Scientist: The target is a MarR family regulator of hemolysin transcription from Desulfobaculum, possibly just one domain of it, and the binder is a 77-residue minibinder.

Target sequence: MGKGKVEPLEDAPLNLGYAVADVAKSWRSLLDEKMKPLGMSGARWIALICLHDFGPTSQKELAEAIGVEGPTLVRLLDRLEQDGWVKRKVCPTDRRVKMIEIQEKAYAFLDQFINIAQGIKDCITKDIPSKDLMTTLSVLITLRDRLHELNSTST

Starting binder: EELSEEEKEEIRRVRLELLRDAFQAELEYERGESSSSSSSSSAENFLAALAYLLGFFAFFFQDDRFFLAFLEFRRSR

Where does the binder sit?

Colleague: On a mostly helical surface. Binder helix 1 lies near the target's A43, I46 and I66, helix 2 runs past V20, W27 and L140, and helix 3 meets M134 and S138. All structures and effects here are computational predictions, judged at the interface, and none is measured.

Scientist: The starting design is our running best. What does E26L/L54N/F73M do?

Colleague: It is predicted to be tolerated, with no real gain, so the running best stays. In helix 1, L26 trades a salt bridge with target R28 for packing against R28 and I46. Polar N54 in helix 2 keeps target L140 but loses I141 and R144, while M73 in helix 3 retains the phenylalanine's partners. Gains and losses may cancel.

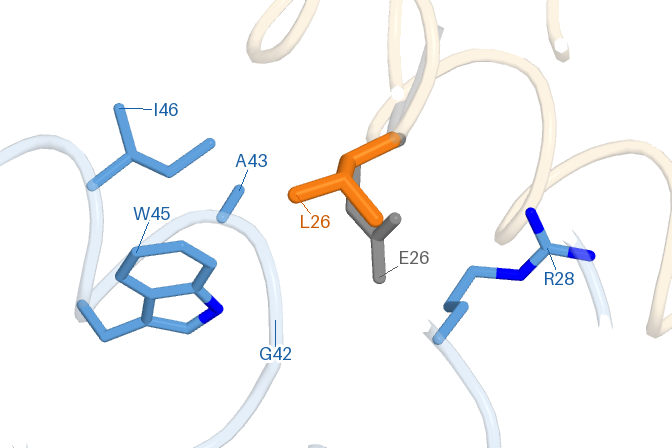
E26L beside target R28, A43 and I46, with the old side chain gray, the new one orange and target residues blue. Throughout, dashed lines are the polar contacts of just the one model drawn; the description keeps to bonds found in a majority of the models.

Scientist: And L47I alone?

Colleague: Predicted affinity holds steady, and the mutation is not kept. In helix 2, leucine reaches target R144, L147 and H148, whereas isoleucine, which branches closer to the backbone, reaches only L147. The other contacts seem dispensable.

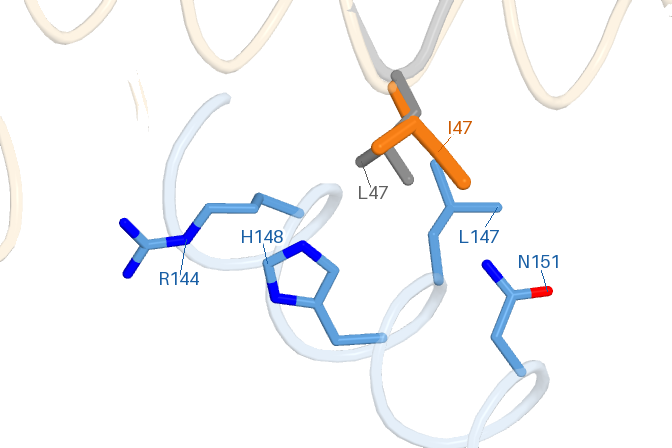
L47I with target R144, L147 and H148.

Scientist: What about E26Q/F60S/Q62G?

Colleague: This variant is expected to leave affinity about the same, so it is set aside. Neutral Q26 replaces the salt bridge to target R28 with a hydrogen bond and adds contact with I46. S60 in helix 2 still meets target K121, and loop position 62 only grazes Q118 either way.

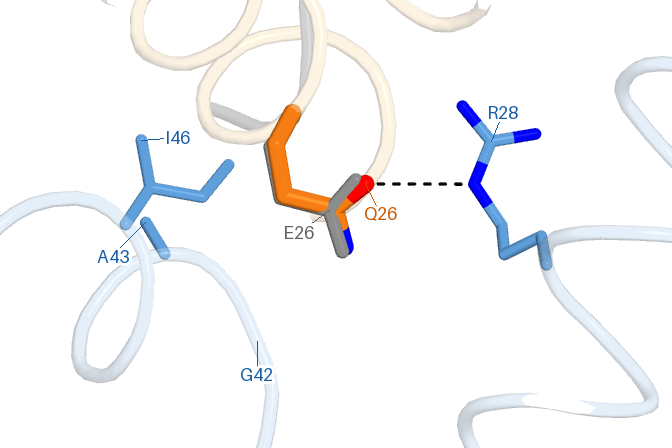
E26Q with target R28, G42, A43 and I46.

Scientist: How does R15F/F59L fare?

Colleague: It is predicted to diminish binding and is dropped. F15 in helix 1 puts an uncharged ring against target D53, where arginine makes a salt bridge. L59 in helix 2 picks up target W27 but loses W45, I49 and a backbone hydrogen bond to Q118. Either the missing charge or the smaller side chain could be responsible.

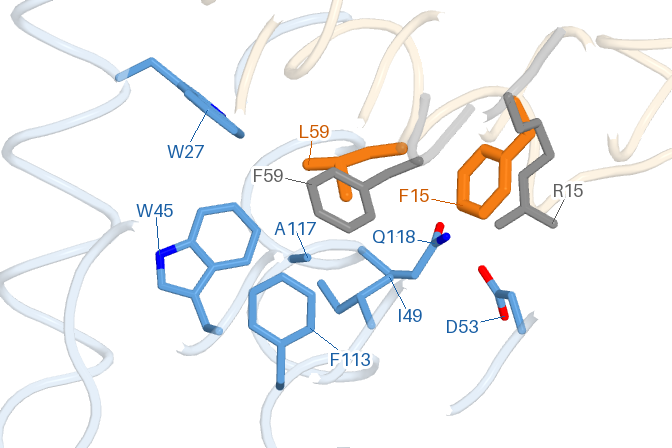
R15F/F59L with target W27, W45, I49 and D53.

Scientist: What happens with L19K?

Colleague: Predicted affinity rises, and this becomes the running best. The leucine in helix 1 only brushes target I46, I49 and C50. Lysine rests against I49 and forms a salt bridge with D53. Its hydrocarbon stem and charged tip probably suit this meeting of greasy and acidic surface. Binder F59 and F60 also gain contacts, with target I46 and I120 respectively.

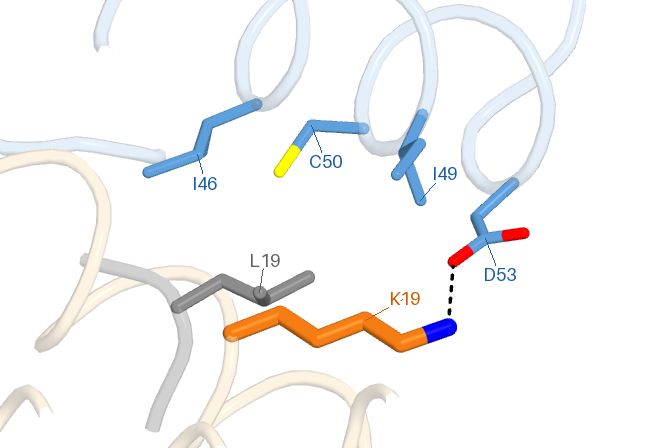
L19K with target I46, I49, C50 and D53.

Scientist: With K19 in place, what of F23L/Y52D/F73M?

Colleague: The combination is predicted to be tolerated, but it adds nothing and is not adopted. L23 in helix 1 keeps target I46, A47 and I66, exchanging L76 for A43. D52 in helix 2 gives up tyrosine's packing against target A24, W27 and R28 for a salt bridge to R28, which may compensate. M73 loses target S138 but stays on M134 and T135.

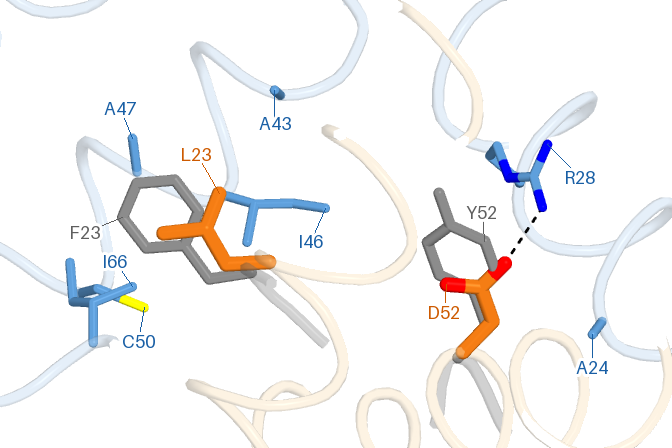
F23L/Y52D with target A24, R28, I46 and I66.

Scientist: And F60L by itself?

Colleague: That is expected to reduce affinity, so F60 stays. In the running best, its ring lies among target W27, L31, A117, I120 and K121, and leucine loses L31 and K121. Poorer filling is plausible, but size cannot be the whole explanation, since serine is tolerated in the earlier combination, where F60 starts with less contact.

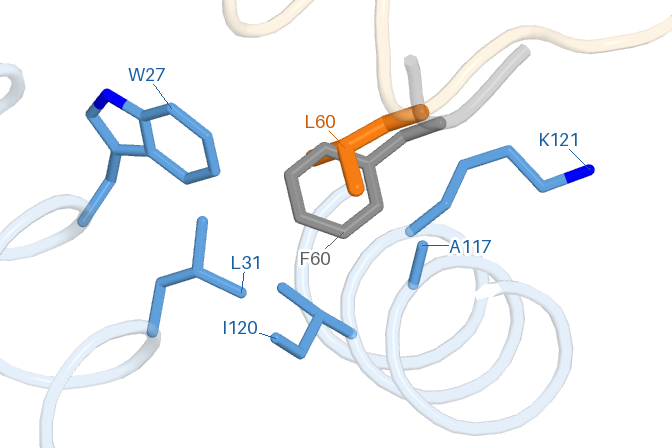
F60L with target W27, L31, A117, I120 and K121.

Scientist: What does E26Q/L50I give?

Colleague: It is predicted to boost binding and becomes the running best. Q26 again turns the salt bridge with target R28 into a hydrogen bond. I50 in helix 2 keeps the hydrophobic target residues L140 and L143 while letting go of R144. Binder F59 gains target C50, and F60 gains F113, so helix 2 may sit better. Neither mutation is tested alone, so the credit belongs to the pair.

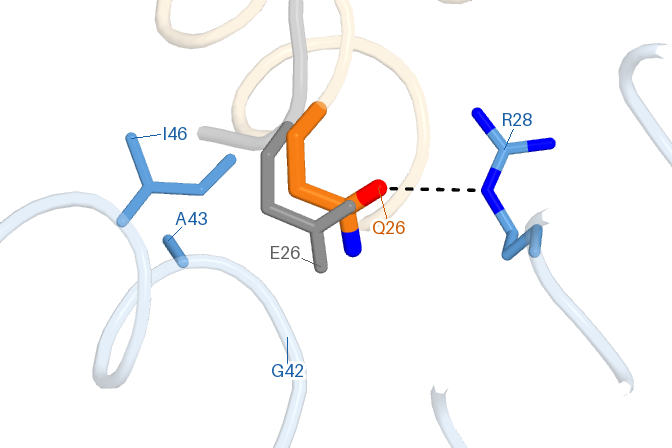
E26Q with target R28, G42, A43 and I46.

Scientist: How about R77L, at the binder's C terminus?

Colleague: Predicted affinity is essentially unchanged, and R77 remains. Arginine has no lasting partner on the target, and leucine merely skims S138. This position seems too peripheral to matter much.

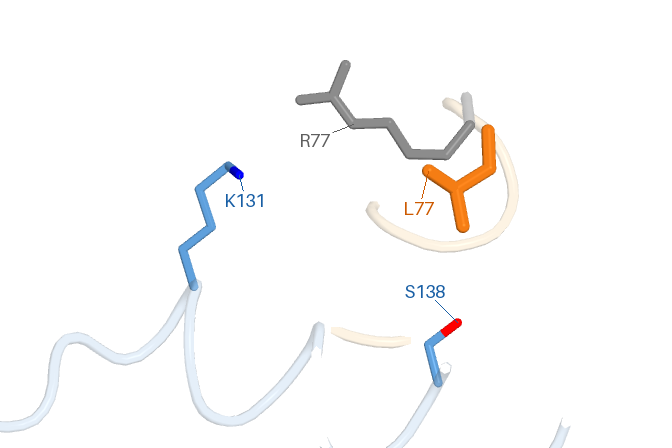
R77L with target K131 and S138.

Scientist: What is the outcome for E17T/F66M?

Colleague: Predicted affinity falls sharply, and the variant is discarded. In helix 1, threonine is too short and lacks the charge to replace glutamate's salt bridge with target R144. In helix 3, F66 sits against target L133 and M134, while flexible methionine finds no stable contact. Binder F56 also loses target K121 and T125. Separate anchors seem to loosen together, though their shares are unknown.

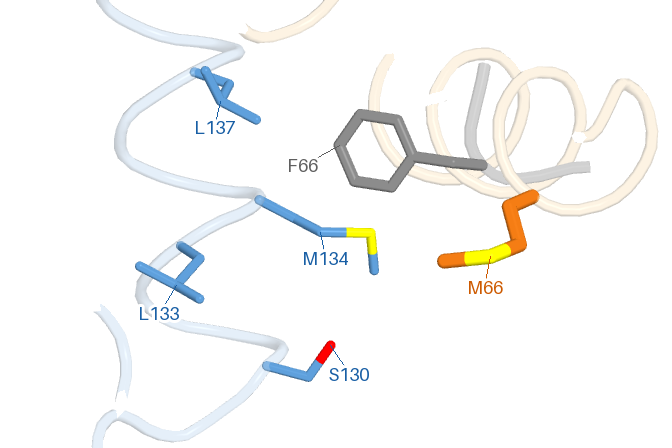
F66M with target S130, L133, M134 and L137.

Scientist: And L16S/E17D/F57Y?

Colleague: Those are predicted to be tolerated without benefit, leaving the running best as it is. S16 in helix 1 largely withdraws from target F54. Y57 in helix 2 keeps target L133 and L137, and adds a hydrogen bond to the L133 backbone. D17 preserves the salt bridge to target R144, which fits the idea that charge matters more than length there.

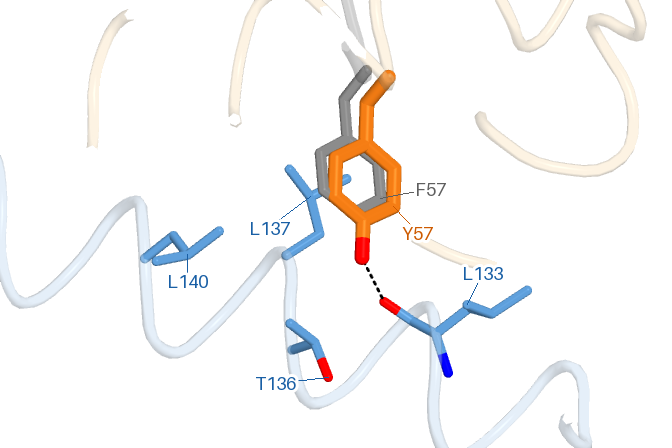
F57Y with target L133, T136, L137 and L140.

Scientist: What comes of E30R/Y52R?

Colleague: The pair is predicted to be damaging and is not kept. R30 in helix 1 loses glutamate's hydrogen bond to the backbone of target A43. R52 keeps target A24 and hydrogen-bonds to the W27 backbone, but no longer nestles against W27 and R28. A positive charge may suit R28's neighborhood less than tyrosine or aspartate does here, although E30R could equally explain the drop.

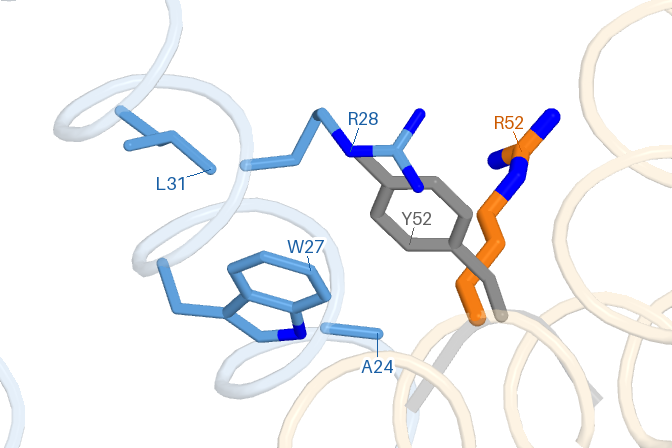
Y52R with target A24, W27, R28 and L31.

Scientist: What about the binder's own position 43, with A43E?

Colleague: It is expected to have little effect on affinity, so alanine stays. Neither side chain makes a persistent contact from this part of helix 2, and the added charge finds no partner.

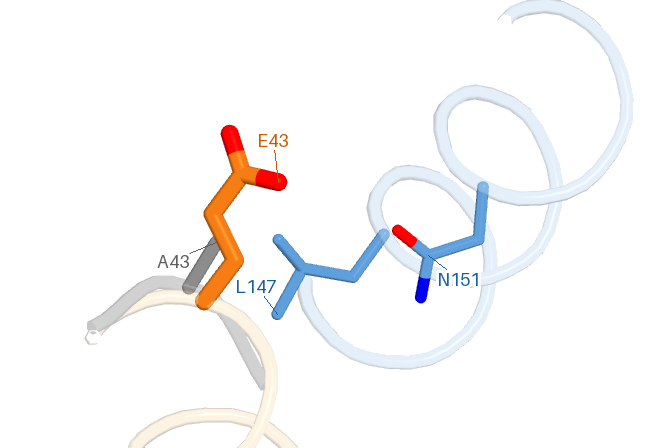
Binder mutation A43E with target L147 and N151.

Scientist: How does A22H/Y29R/F73M compare?

Colleague: It is predicted to be advantageous and takes over as the running best. In helix 1, alanine hardly reaches target I46, while the larger H22 ring meets both I46 and W27. R29 still leans on target R28, despite bringing like charges together, and binder Q26 loses its hydrogen bond to R28. M73 keeps target M134 and T135, and binder A69 gains M134. Filling space at 22 is an appealing explanation, but no variant isolates it.

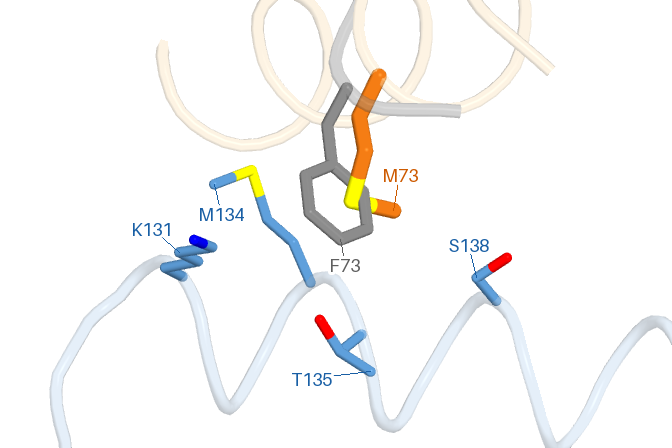
F73M with target K131, M134, T135 and S138.

Scientist: And R29Y/F46I from there?

Colleague: Predicted affinity stays level, so neither is carried forward. Restoring Y29 removes the like-charge pairing with target R28. In helix 2, F46 covers target G17, V20 and L147, whereas the smaller I46 loses V20 and only grazes the others. Relief at one position might offset lost packing at the other.

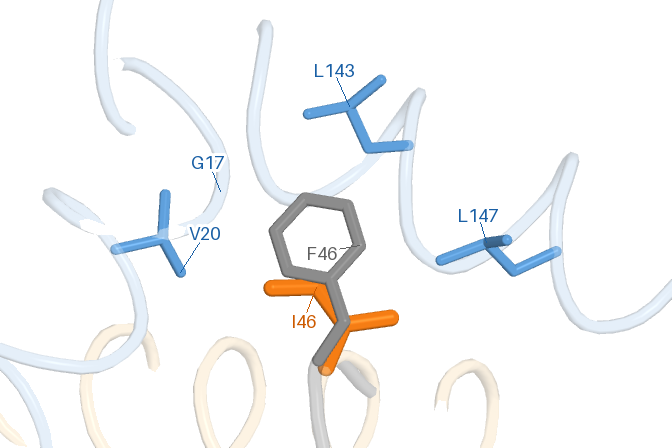
F46I with target G17, V20, L143 and L147.

Scientist: What does F60V/F61W do?

Colleague: It is predicted to be tolerated, with no advantage, and the running best stands. V60 keeps target W27 and A117 and gains K121, but loses L31, F113 and I120. In the adjoining loop, W61 retains target K121 and L133 and extends to T125. The larger ring may make up for the smaller neighbor, help that F60L lacks.

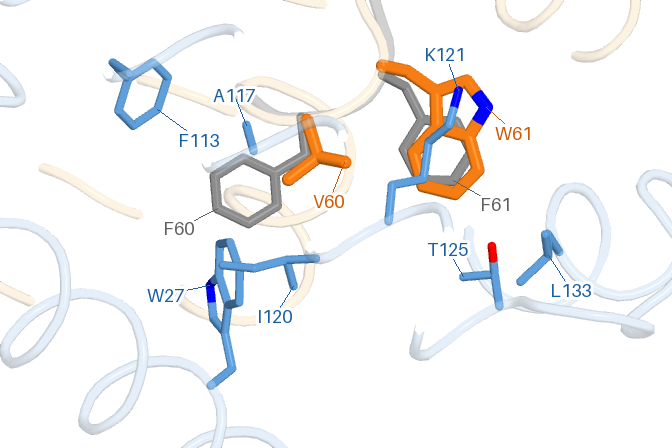
F60V/F61W with target W27, F113, I120, K121, T125 and L133.

Scientist: Which design is best overall?

Colleague: The one carrying L19K/A22H/E26Q/Y29R/L50I/F73M. It is predicted to bind far better than the start, and its modelled interface is confident.

Final binder: EELSEEEKEEIRRVRLELKRDHFQAQLERERGESSSSSSSSSAENFLAAIAYLLGFFAFFFQDDRFFLAFLEMRRSR

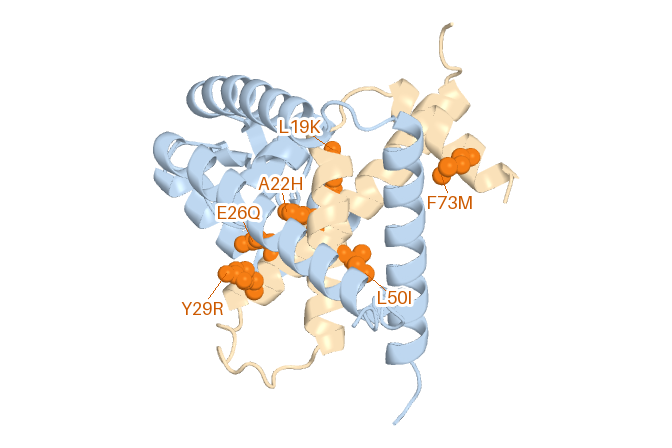
The final complex, with the target pale blue, the binder pale orange and side chains that differ from the start as orange spheres.

Scientist: So what does this target want from a binder?

Colleague: The predictions favor a broad hydrophobic face with well-placed charges. Binder I50, L53 and F57 cover the target around L137, L140 and L143. Aromatic F56, F59 and F60 fill the region around target W27, W45 and I120, while F66 and F70 lie against M134. On helix 1, F23 meets target I46 and I66, though leucine is tolerated there in combination.

The clearest single gain is lysine at binder 19, pairing with target D53. The predictions also favor an acid at 17 for target R144, and keeping R15 and E30. H22, Q26, R29, I50 and M73 are supported only in combinations. Binder positions 43, 47 and 77 accept the substitutions tried.

They argue against shrinking F60 to leucine alone, against R15F/F59L and E30R/Y52R, and most strongly against losing the acid at 17 together with the ring at 66.